Step notes on a computed minibinder for a bacterial rubrerythrin domain

The target is the rubrerythrin diiron-binding domain-containing protein from Bacteria.

Target sequence: MFGFNAEEVFQMAIELEEHGKAFYDKAQELVDDETVKELFRYLGAEEIKHKKKFEELKASLPDQAKGGSVHDPHGEMDQYLKMMADMHVFRTSQGVDDRLGAVKTAEDALKLAIEFEKDSVIFFLSMQDATDDNKGKELIGQLVKEEQEHLRKLTVKLRDLKKK

Starting binder sequence: DEEEEKEMLKPLLPMLLRIIRKLAAQLGDDEVSEEVEEFIEEMEDVIENVDDVSVEEMEEMASAALSMLSPLLLRIVTR

Predicted starting complex, target first:
Amino acid sequence: MFGFNAEEVFQMAIELEEHGKAFYDKAQELVDDETVKELFRYLGAEEIKHKKKFEELKASLPDQAKGGSVHDPHGEMDQYLKMMADMHVFRTSQGVDDRLGAVKTAEDALKLAIEFEKDSVIFFLSMQDATDDNKGKELIGQLVKEEQEHLRKLTVKLRDLKKK
Amino acid sequence: DEEEEKEMLKPLLPMLLRIIRKLAAQLGDDEVSEEVEEFIEEMEDVIENVDDVSVEEMEEMASAALSMLSPLLLRIVTR
């Protein structure tokens, strides 16, 4: 059963990854701690990799999955996936800029990065659940594992920073 | 429109439950708190009886489920 407008949902995922890359690029310039800078540079490169994976998934969609929600007669799944995306801290580029404006310390930047990765894991899990294609589920699942590892690295870095 | 809201919420609750179950499984059965297990049972009851449940109760359940995802993720990555 086709549960959502897959083309639009994958485009939302692409945009979230673009906003994450922009965040990491700007945040690394705002922080003084060299280990945090290096982590943000690494994570920014990872967002490019994830964006490309979503672009590949979007490009591989069959034509019947590219037009509106014709196979979701009430549009319920599309609405909820959009809601999950809308809750994401970096849903818009303006949201990125607004949140960066409040960053004063490496701790501030790490906390914001943690929000981003957490929201990304939640959204990608929702996408995975809504995807019927087994190959698509596996690929999205791989990205979820990577985002969880990013979240772990950030939480460890924040904990180490606060001990100092 | 209450009926449209209810139809919109019907697929969301099972989806959130599946996500919570995936995270709980990732954490491990021994480490899943009684609070999480009790919440899963409450979600299952709401889903099973969805036609008898008000839209407000469904909205409260969805909101609580969303609120539970963050602590579960943090426990998984910090263990």

Structures and outcomes alike are computed here, not measured, so every effect described is a likely but unverified prediction from a structural model.

The first step makes two mutations in the binder, p.Gln26Glu on helix 1 and p.Leu66Tyr on helix 3. The pair ranks higher than the starting sequence and becomes the parent sequence. Before the change, Gln26 hydrogen-bonds to target Gln148, and Leu66 sits against target Met84 and Met87. Glu26 keeps only a faint contact with Gln148. Tyr66 holds both methionines, adds Ile122 and hydrogen-bonds to target Asp119. A likely reason is that tyrosine offers both a greasy ring and a polar hydroxyl at a site that has use for each, though the two mutations are not separated.

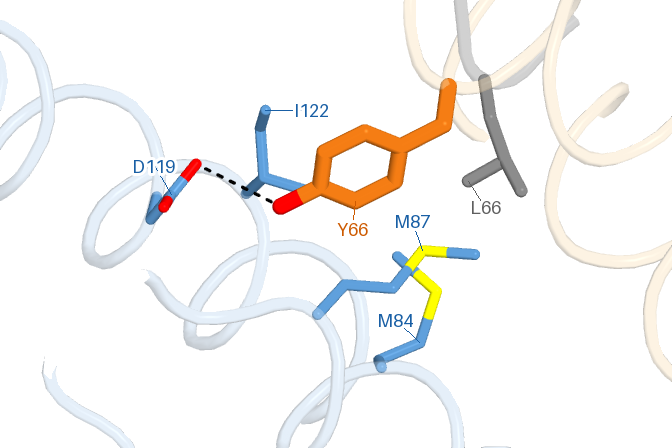
Close-up of p.Leu66Tyr, with the old side chain in gray, the new one in orange and target residues Met84, Met87, Asp119 and Ile122 in blue. Each close-up shows one of several predicted models, with close polar atoms joined by dashes; the text follows the consensus of the predictions, so the two can differ.

The next step combines p.Leu23Met on helix 1 with p.Leu69Ser on helix 3. The calculation disfavors the pair, and the parent sequence stays. Leu23 rests on target Leu125, and Met23 loses most of that contact. Leu69 lies against target Ile122; Ser69 still reaches it, but with a smaller, polar side chain. Less greasy surface facing Leu125 and Ile122 probably contributes, although the share of each mutation is unknown.

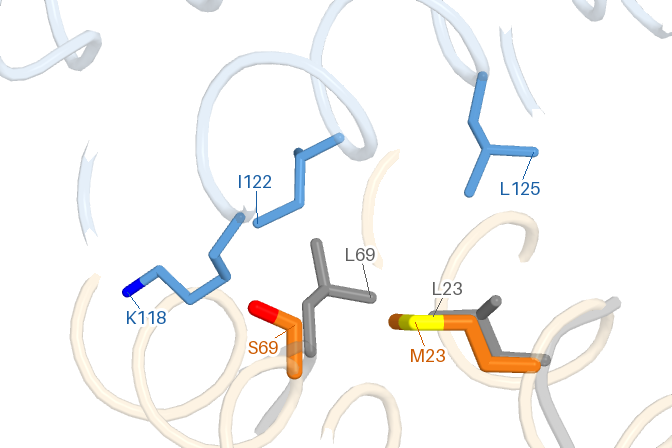
Close-up of p.Leu69Ser and p.Leu23Met, with target residues Lys118, Ile122 and Leu125.

The third step is p.Leu12Phe, in the middle of helix 1. Computed binding stays about level with the parent sequence, which is kept. Leu12 nestles against target Tyr80 and Met83. Phe12 keeps Tyr80 but trades Met83 for the neighboring Met84. One greasy side chain replaces another and one methionine contact replaces another, which plausibly explains the even result.

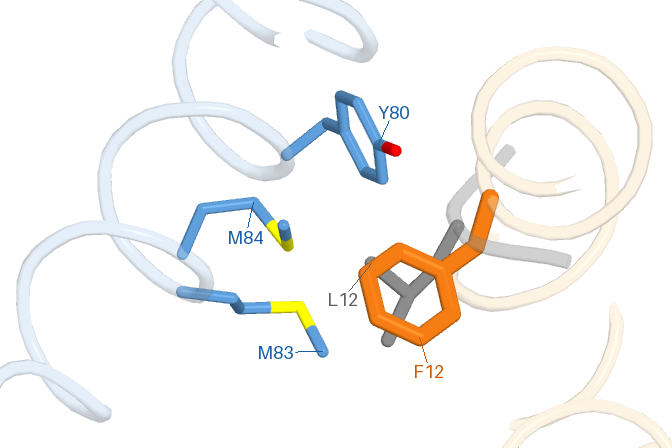
Close-up of p.Leu12Phe, with target residues Tyr80, Met83 and Met84.

Next comes p.Met8Phe, near the start of helix 1. The mutant ranks lower, so the parent sequence carries on with Met8. In the parent, Met8 makes only light contact with target Gln79 and Met83; Phe8 presses more fully on both. Added contact would usually be expected to help, so the contacts do not explain this drop.

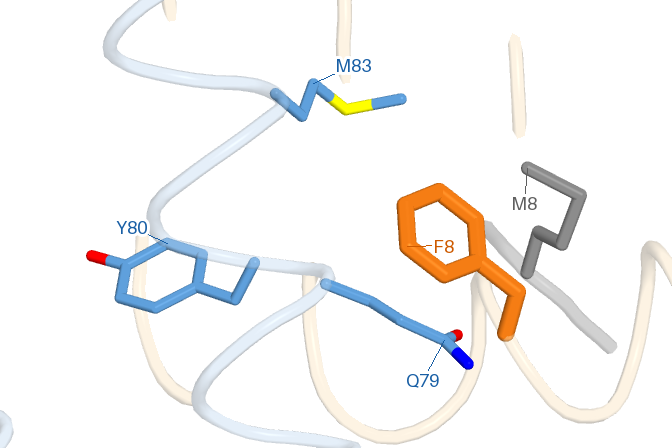
Close-up of p.Met8Phe, with target residues Gln79, Tyr80 and Met83.

The fifth step changes two neighboring positions on helix 3, p.Ser70Val and p.Leu73Met. By the model, the double mutant is far less likely to bind, and it is set aside. In the parent sequence, Ser70 lies on target Lys118, while Leu73 covers Lys118, Val121, Gln148 and Leu151. For the mutant, the model gives no placement that can be trusted, so the new contacts cannot be read. Nor can the loss be assigned to Val70 or Met73 alone.

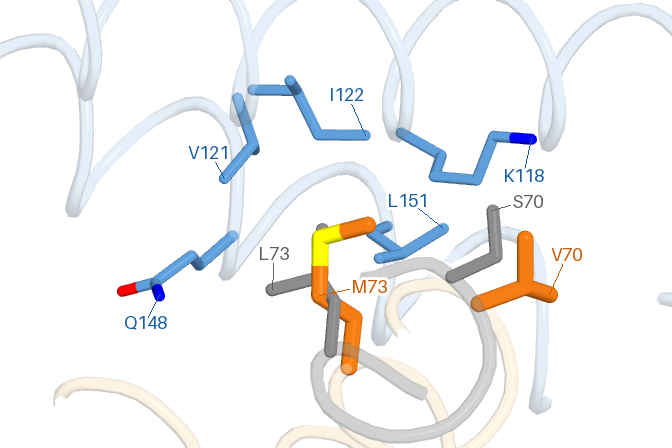
Close-up of p.Leu73Met and p.Ser70Val, with target residues Lys118, Val121, Ile122, Gln148 and Leu151.

Position 73 is then changed alone, with p.Leu73Arg. Computed binding goes down by a large margin, and the parent sequence is unchanged. Leu73 sits among target Lys118, Val121, Gln148 and Leu151. Arg73 brings a long, positively charged side chain to a patch that contains two greasy residues and an already positive lysine, a poor match in charge and polarity. That is an inference, since the mutant's pose is too uncertain to show where the arginine goes.

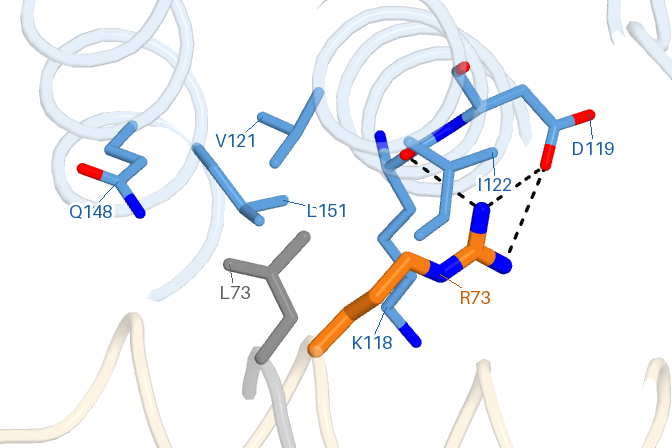
Close-up of p.Leu73Arg, with target residues Lys118, Asp119, Val121, Ile122, Gln148 and Leu151.

In the following step, p.Met8Phe returns together with p.Met15Leu, one turn or so further along helix 1 from position 12. The pair ranks far lower than the parent sequence and is not kept. Met15 lies on target Met77 and Tyr80, and Met8 has its light contact with Gln79 and Met83. Leucine is greasy like methionine but shorter, so some reach may be lost at position 15. The pose is not predicted reliably, however, and the two effects remain tangled.

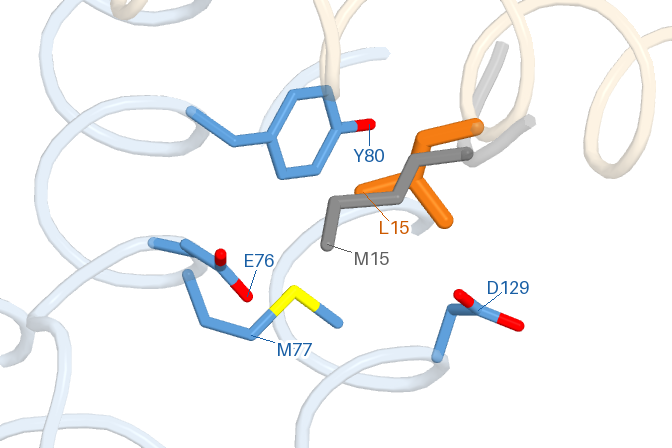
Close-up of p.Met15Leu, with target residues Glu76, Met77, Tyr80 and Asp129.

The eighth step makes p.Ser63Gln and p.Ser70Lys, both on helix 3. This pair is favored by the calculation and becomes the new parent sequence. Ser63 has no steady contact with the target, and Gln63 gains only a faint one with Met87. The change at position 70 is more visible: Ser70 merely lies on target Lys118, whereas Lys70 keeps that contact and forms salt bridges with target Glu115 and Asp119. Opposite charges meeting there probably help, though Gln63 arrives at the same time and its share is not isolated.

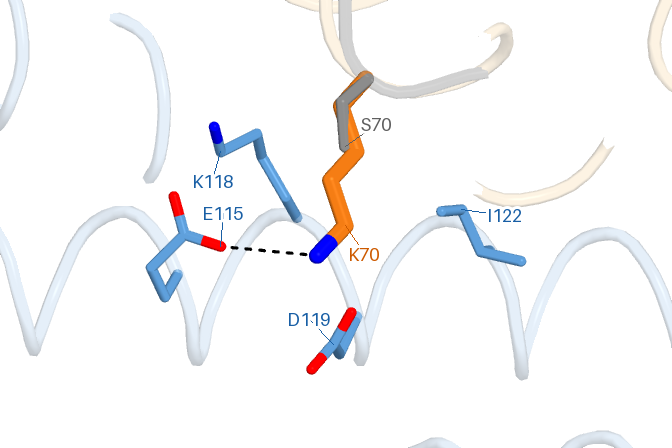
Close-up of p.Ser70Lys, with target residues Glu115, Lys118, Asp119 and Ile122.

With Lys70 and Gln63 in place, p.Met8Phe is tried again by itself. It ranks far lower, and Met8 stays in the parent sequence. Phe8 again sits more firmly on target Gln79 and Met83. Elsewhere, Tyr66 loses its packing against Asp119, Leu73 gives up Ile122 while gaining Gln148 and Leu151, and Leu74 loses Lys118. These shifts on helix 3 may be part of the cost, but contacts are gained as well as lost, so the size of the drop is not really explained.

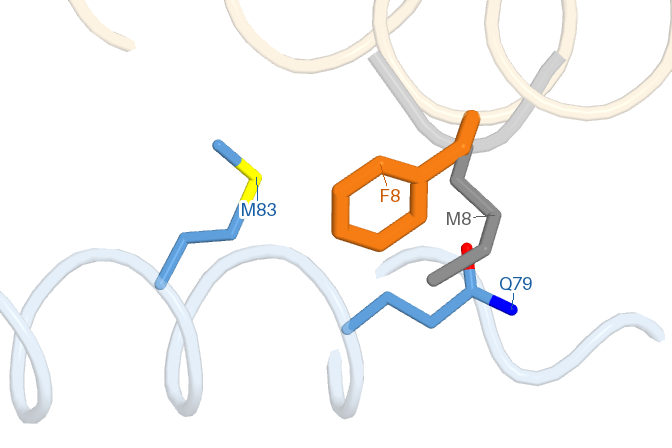
Close-up of p.Met8Phe, with target residues Gln79 and Met83.

Two helix 1 positions change next, p.Leu23Tyr and p.Glu26Asp. The model makes this version far less likely to bind, and the parent sequence stands. Leu23 rests on target Leu125, and Glu26 lightly touches Gln148. Tyrosine is bulkier and more polar than leucine, while aspartate keeps the negative charge of glutamate on a shorter side chain. Either difference could matter, but the mutant has no dependable pose and the mutations are not tested apart.

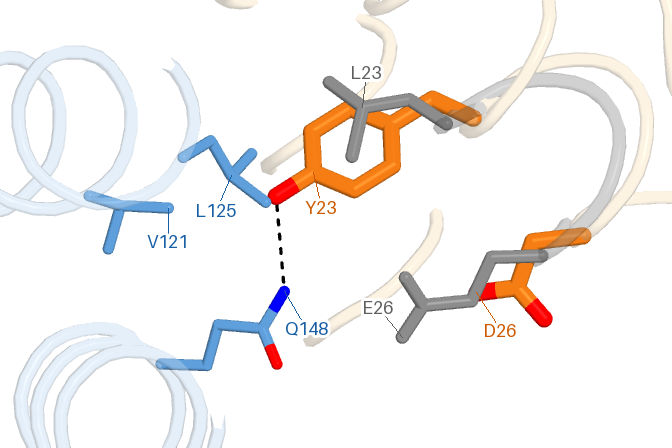
Close-up of p.Leu23Tyr and p.Glu26Asp, with target residues Val121, Leu125 and Gln148.

The next step is the single mutation p.Leu74Gln, on helix 3. It ranks higher, and Gln74 passes into the parent sequence. Leu74 lies against target Lys118 without any polar contact. Gln74 keeps that packing and adds hydrogen bonds to both Lys118 and Thr155. A polar side chain probably suits these two polar neighbors better than leucine does, and here the gain belongs to one mutation.

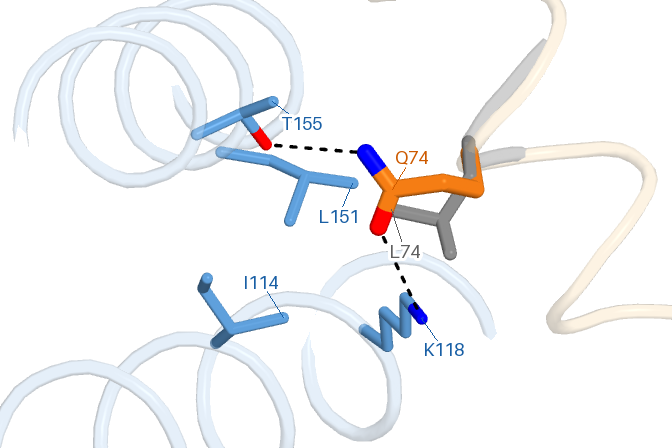
Close-up of p.Leu74Gln, with target residues Ile114, Lys118, Leu151 and Thr155.

The twelfth step pairs p.Met8Phe with p.Leu69Met on helix 3. Computed binding goes down, and neither mutation is carried forward. Phe8 now rests on target Gln79, Tyr80 and Met83, more than Met8 manages. Met69 holds the same target residue as Leu69, Ile122. Nothing in these contacts accounts for the lower rank, and the effect of Met69 alone cannot be told.

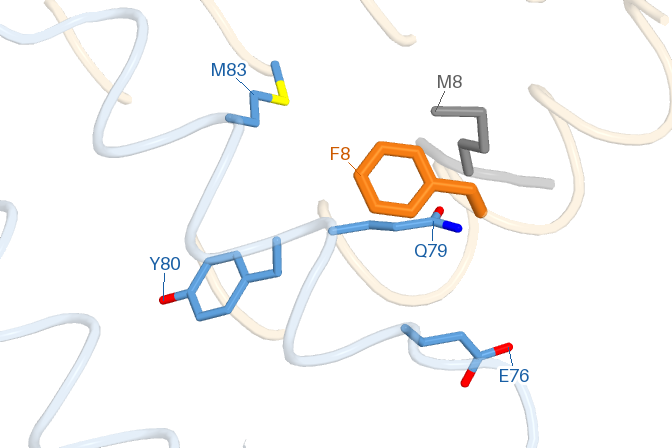
Close-up of p.Met8Phe, with target residues Glu76, Gln79, Tyr80 and Met83.

Helix 1 then takes two aromatic residues together, p.Met8Phe and p.Met15Phe. The result ranks far lower than the parent sequence, which remains in use. Phe8 gains its usual fuller contact with target Gln79 and Met83, and Phe15 keeps Met77 and Tyr80 while adding Ser126. Around them, Leu12 loses Tyr80, Pro11 gains it, and Ile19 swaps Ser126 for Asp129. Two bulky rings may disturb how the helix settles, but the pair does not show which one matters more.

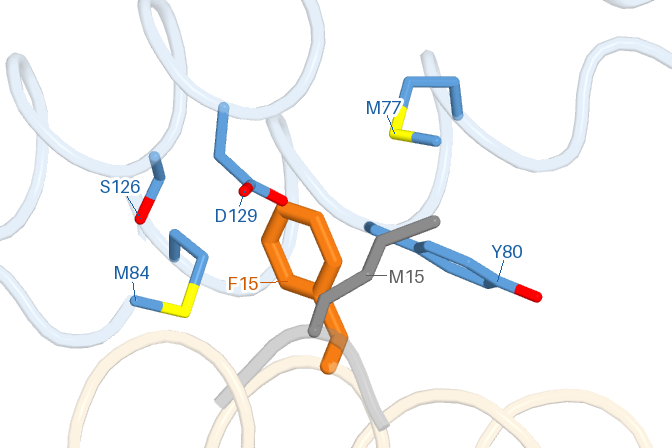
Close-up of p.Met15Phe, with target residues Met77, Tyr80, Met84, Ser126 and Asp129.

Another pair on helix 1 follows, p.Met8Phe with p.Pro11Gly. It is strongly disfavored by the calculation, and the parent sequence does not change. Phe8 sits on target Gln79, Tyr80 and Met83. Pro11 leans on target Glu76, while Gly11, with no side chain, only grazes Tyr80. Met15 moves from Met77 to Met84, and Lys22 loses Leu125. Lost contact surface may contribute, with the blame undivided between the two mutations.

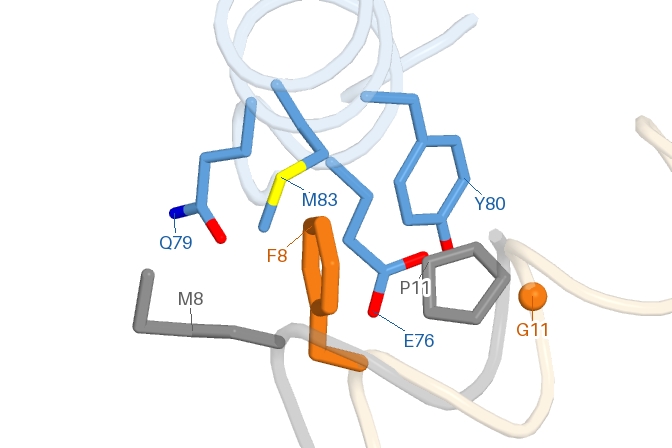
Close-up of p.Met8Phe and p.Pro11Gly, with target residues Glu76, Gln79, Tyr80 and Met83.

The glycine is next tested without the phenylalanine, as p.Pro11Gly alone. It ranks about the same as the parent sequence, which keeps Pro11. The contact with target Glu76 is lost again, leaving a faint touch on Tyr80, and Leu12 also lets go of Tyr80. Met15 leaves Met77 and Tyr80 but takes up Met84, Ser126 and Asp129. These gains and losses may roughly cancel.

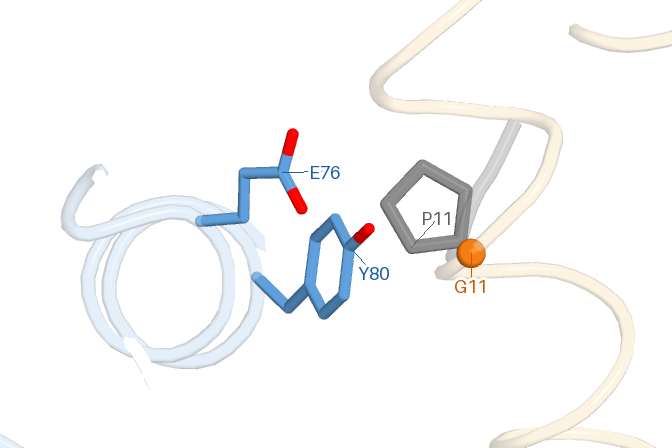
Close-up of p.Pro11Gly, with target residues Glu76 and Tyr80.

The sixteenth step is p.Glu31Pro, in a loop of the binder. Computed binding is about unchanged, and Glu31 is retained. Neither Glu31 nor Pro31 has a steady contact with the target. A position that stays clear of the interface would be expected to have little direct influence, which fits the level result.

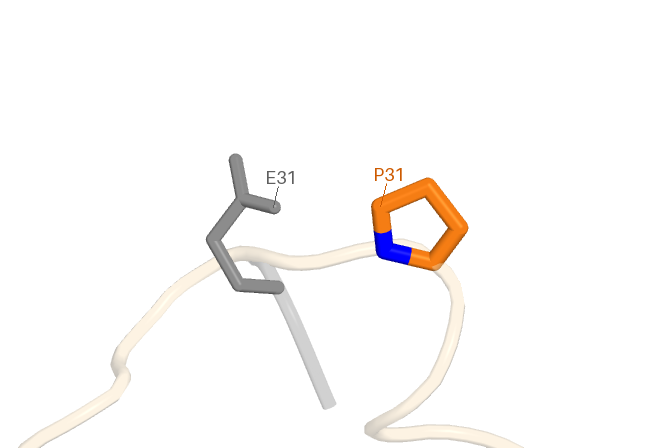
Close-up of p.Glu31Pro, with the old binder laid onto the new pose and no target residue close enough to be drawn.

The best design overall is the parent sequence reached with p.Leu74Gln. It carries Glu26, Gln63, Tyr66, Lys70 and Gln74, and it ranks far higher than the starting sequence.

Final binder sequence: DEEEEKEMLKPLLPMLLRIIRKLAAELGDDEVSEEVEEFIEEMEDVIENVDDVSVEEMEEMAQAAYSMLKPLLQRIVTR

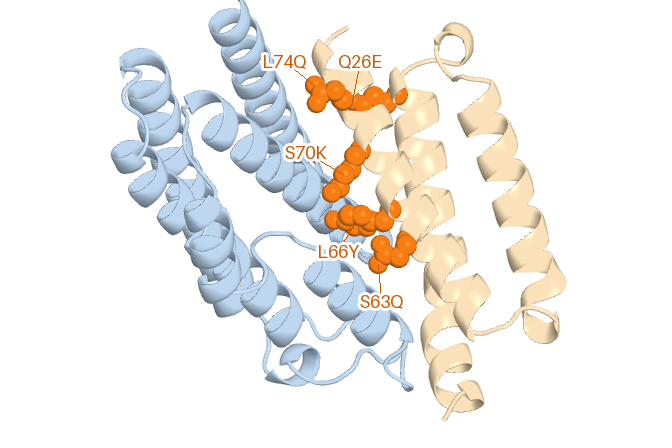
The whole final complex, with the target in pale blue, the binder in pale orange and the side chains that differ from the start as orange spheres.

Taken together, the predictions favor a binder that lays two helices on this target, with greasy side chains at the center and matched polar ones around them. On helix 1, Leu12, Met15, Ile19 and Leu23 cover target Tyr80, Met77, Leu125 and their neighbors. Phenylalanine is tolerated at position 12. Methionine remains the better choice at position 8, since Phe8 ranks lower both times it is tried alone, for reasons the contacts leave open. Position 11 accepts glycine.

On helix 3, Leu69 and Leu73 meet target Ile122 and Val121, and arginine at position 73 is to be avoided. Tyr66 suits a site that combines methionines with Asp119, and Lys70 suits the acidic pair Glu115 and Asp119, though each arrived with a second mutation. Gln74, tested alone, has the clearest support, beside Lys118 and Thr155. In the final model, Arg18 and Glu26 also form salt bridges with target Asp129 and Lys145. The doubts about Met15, Leu23 and Leu69 remain, because their replacements were only tried in pairs.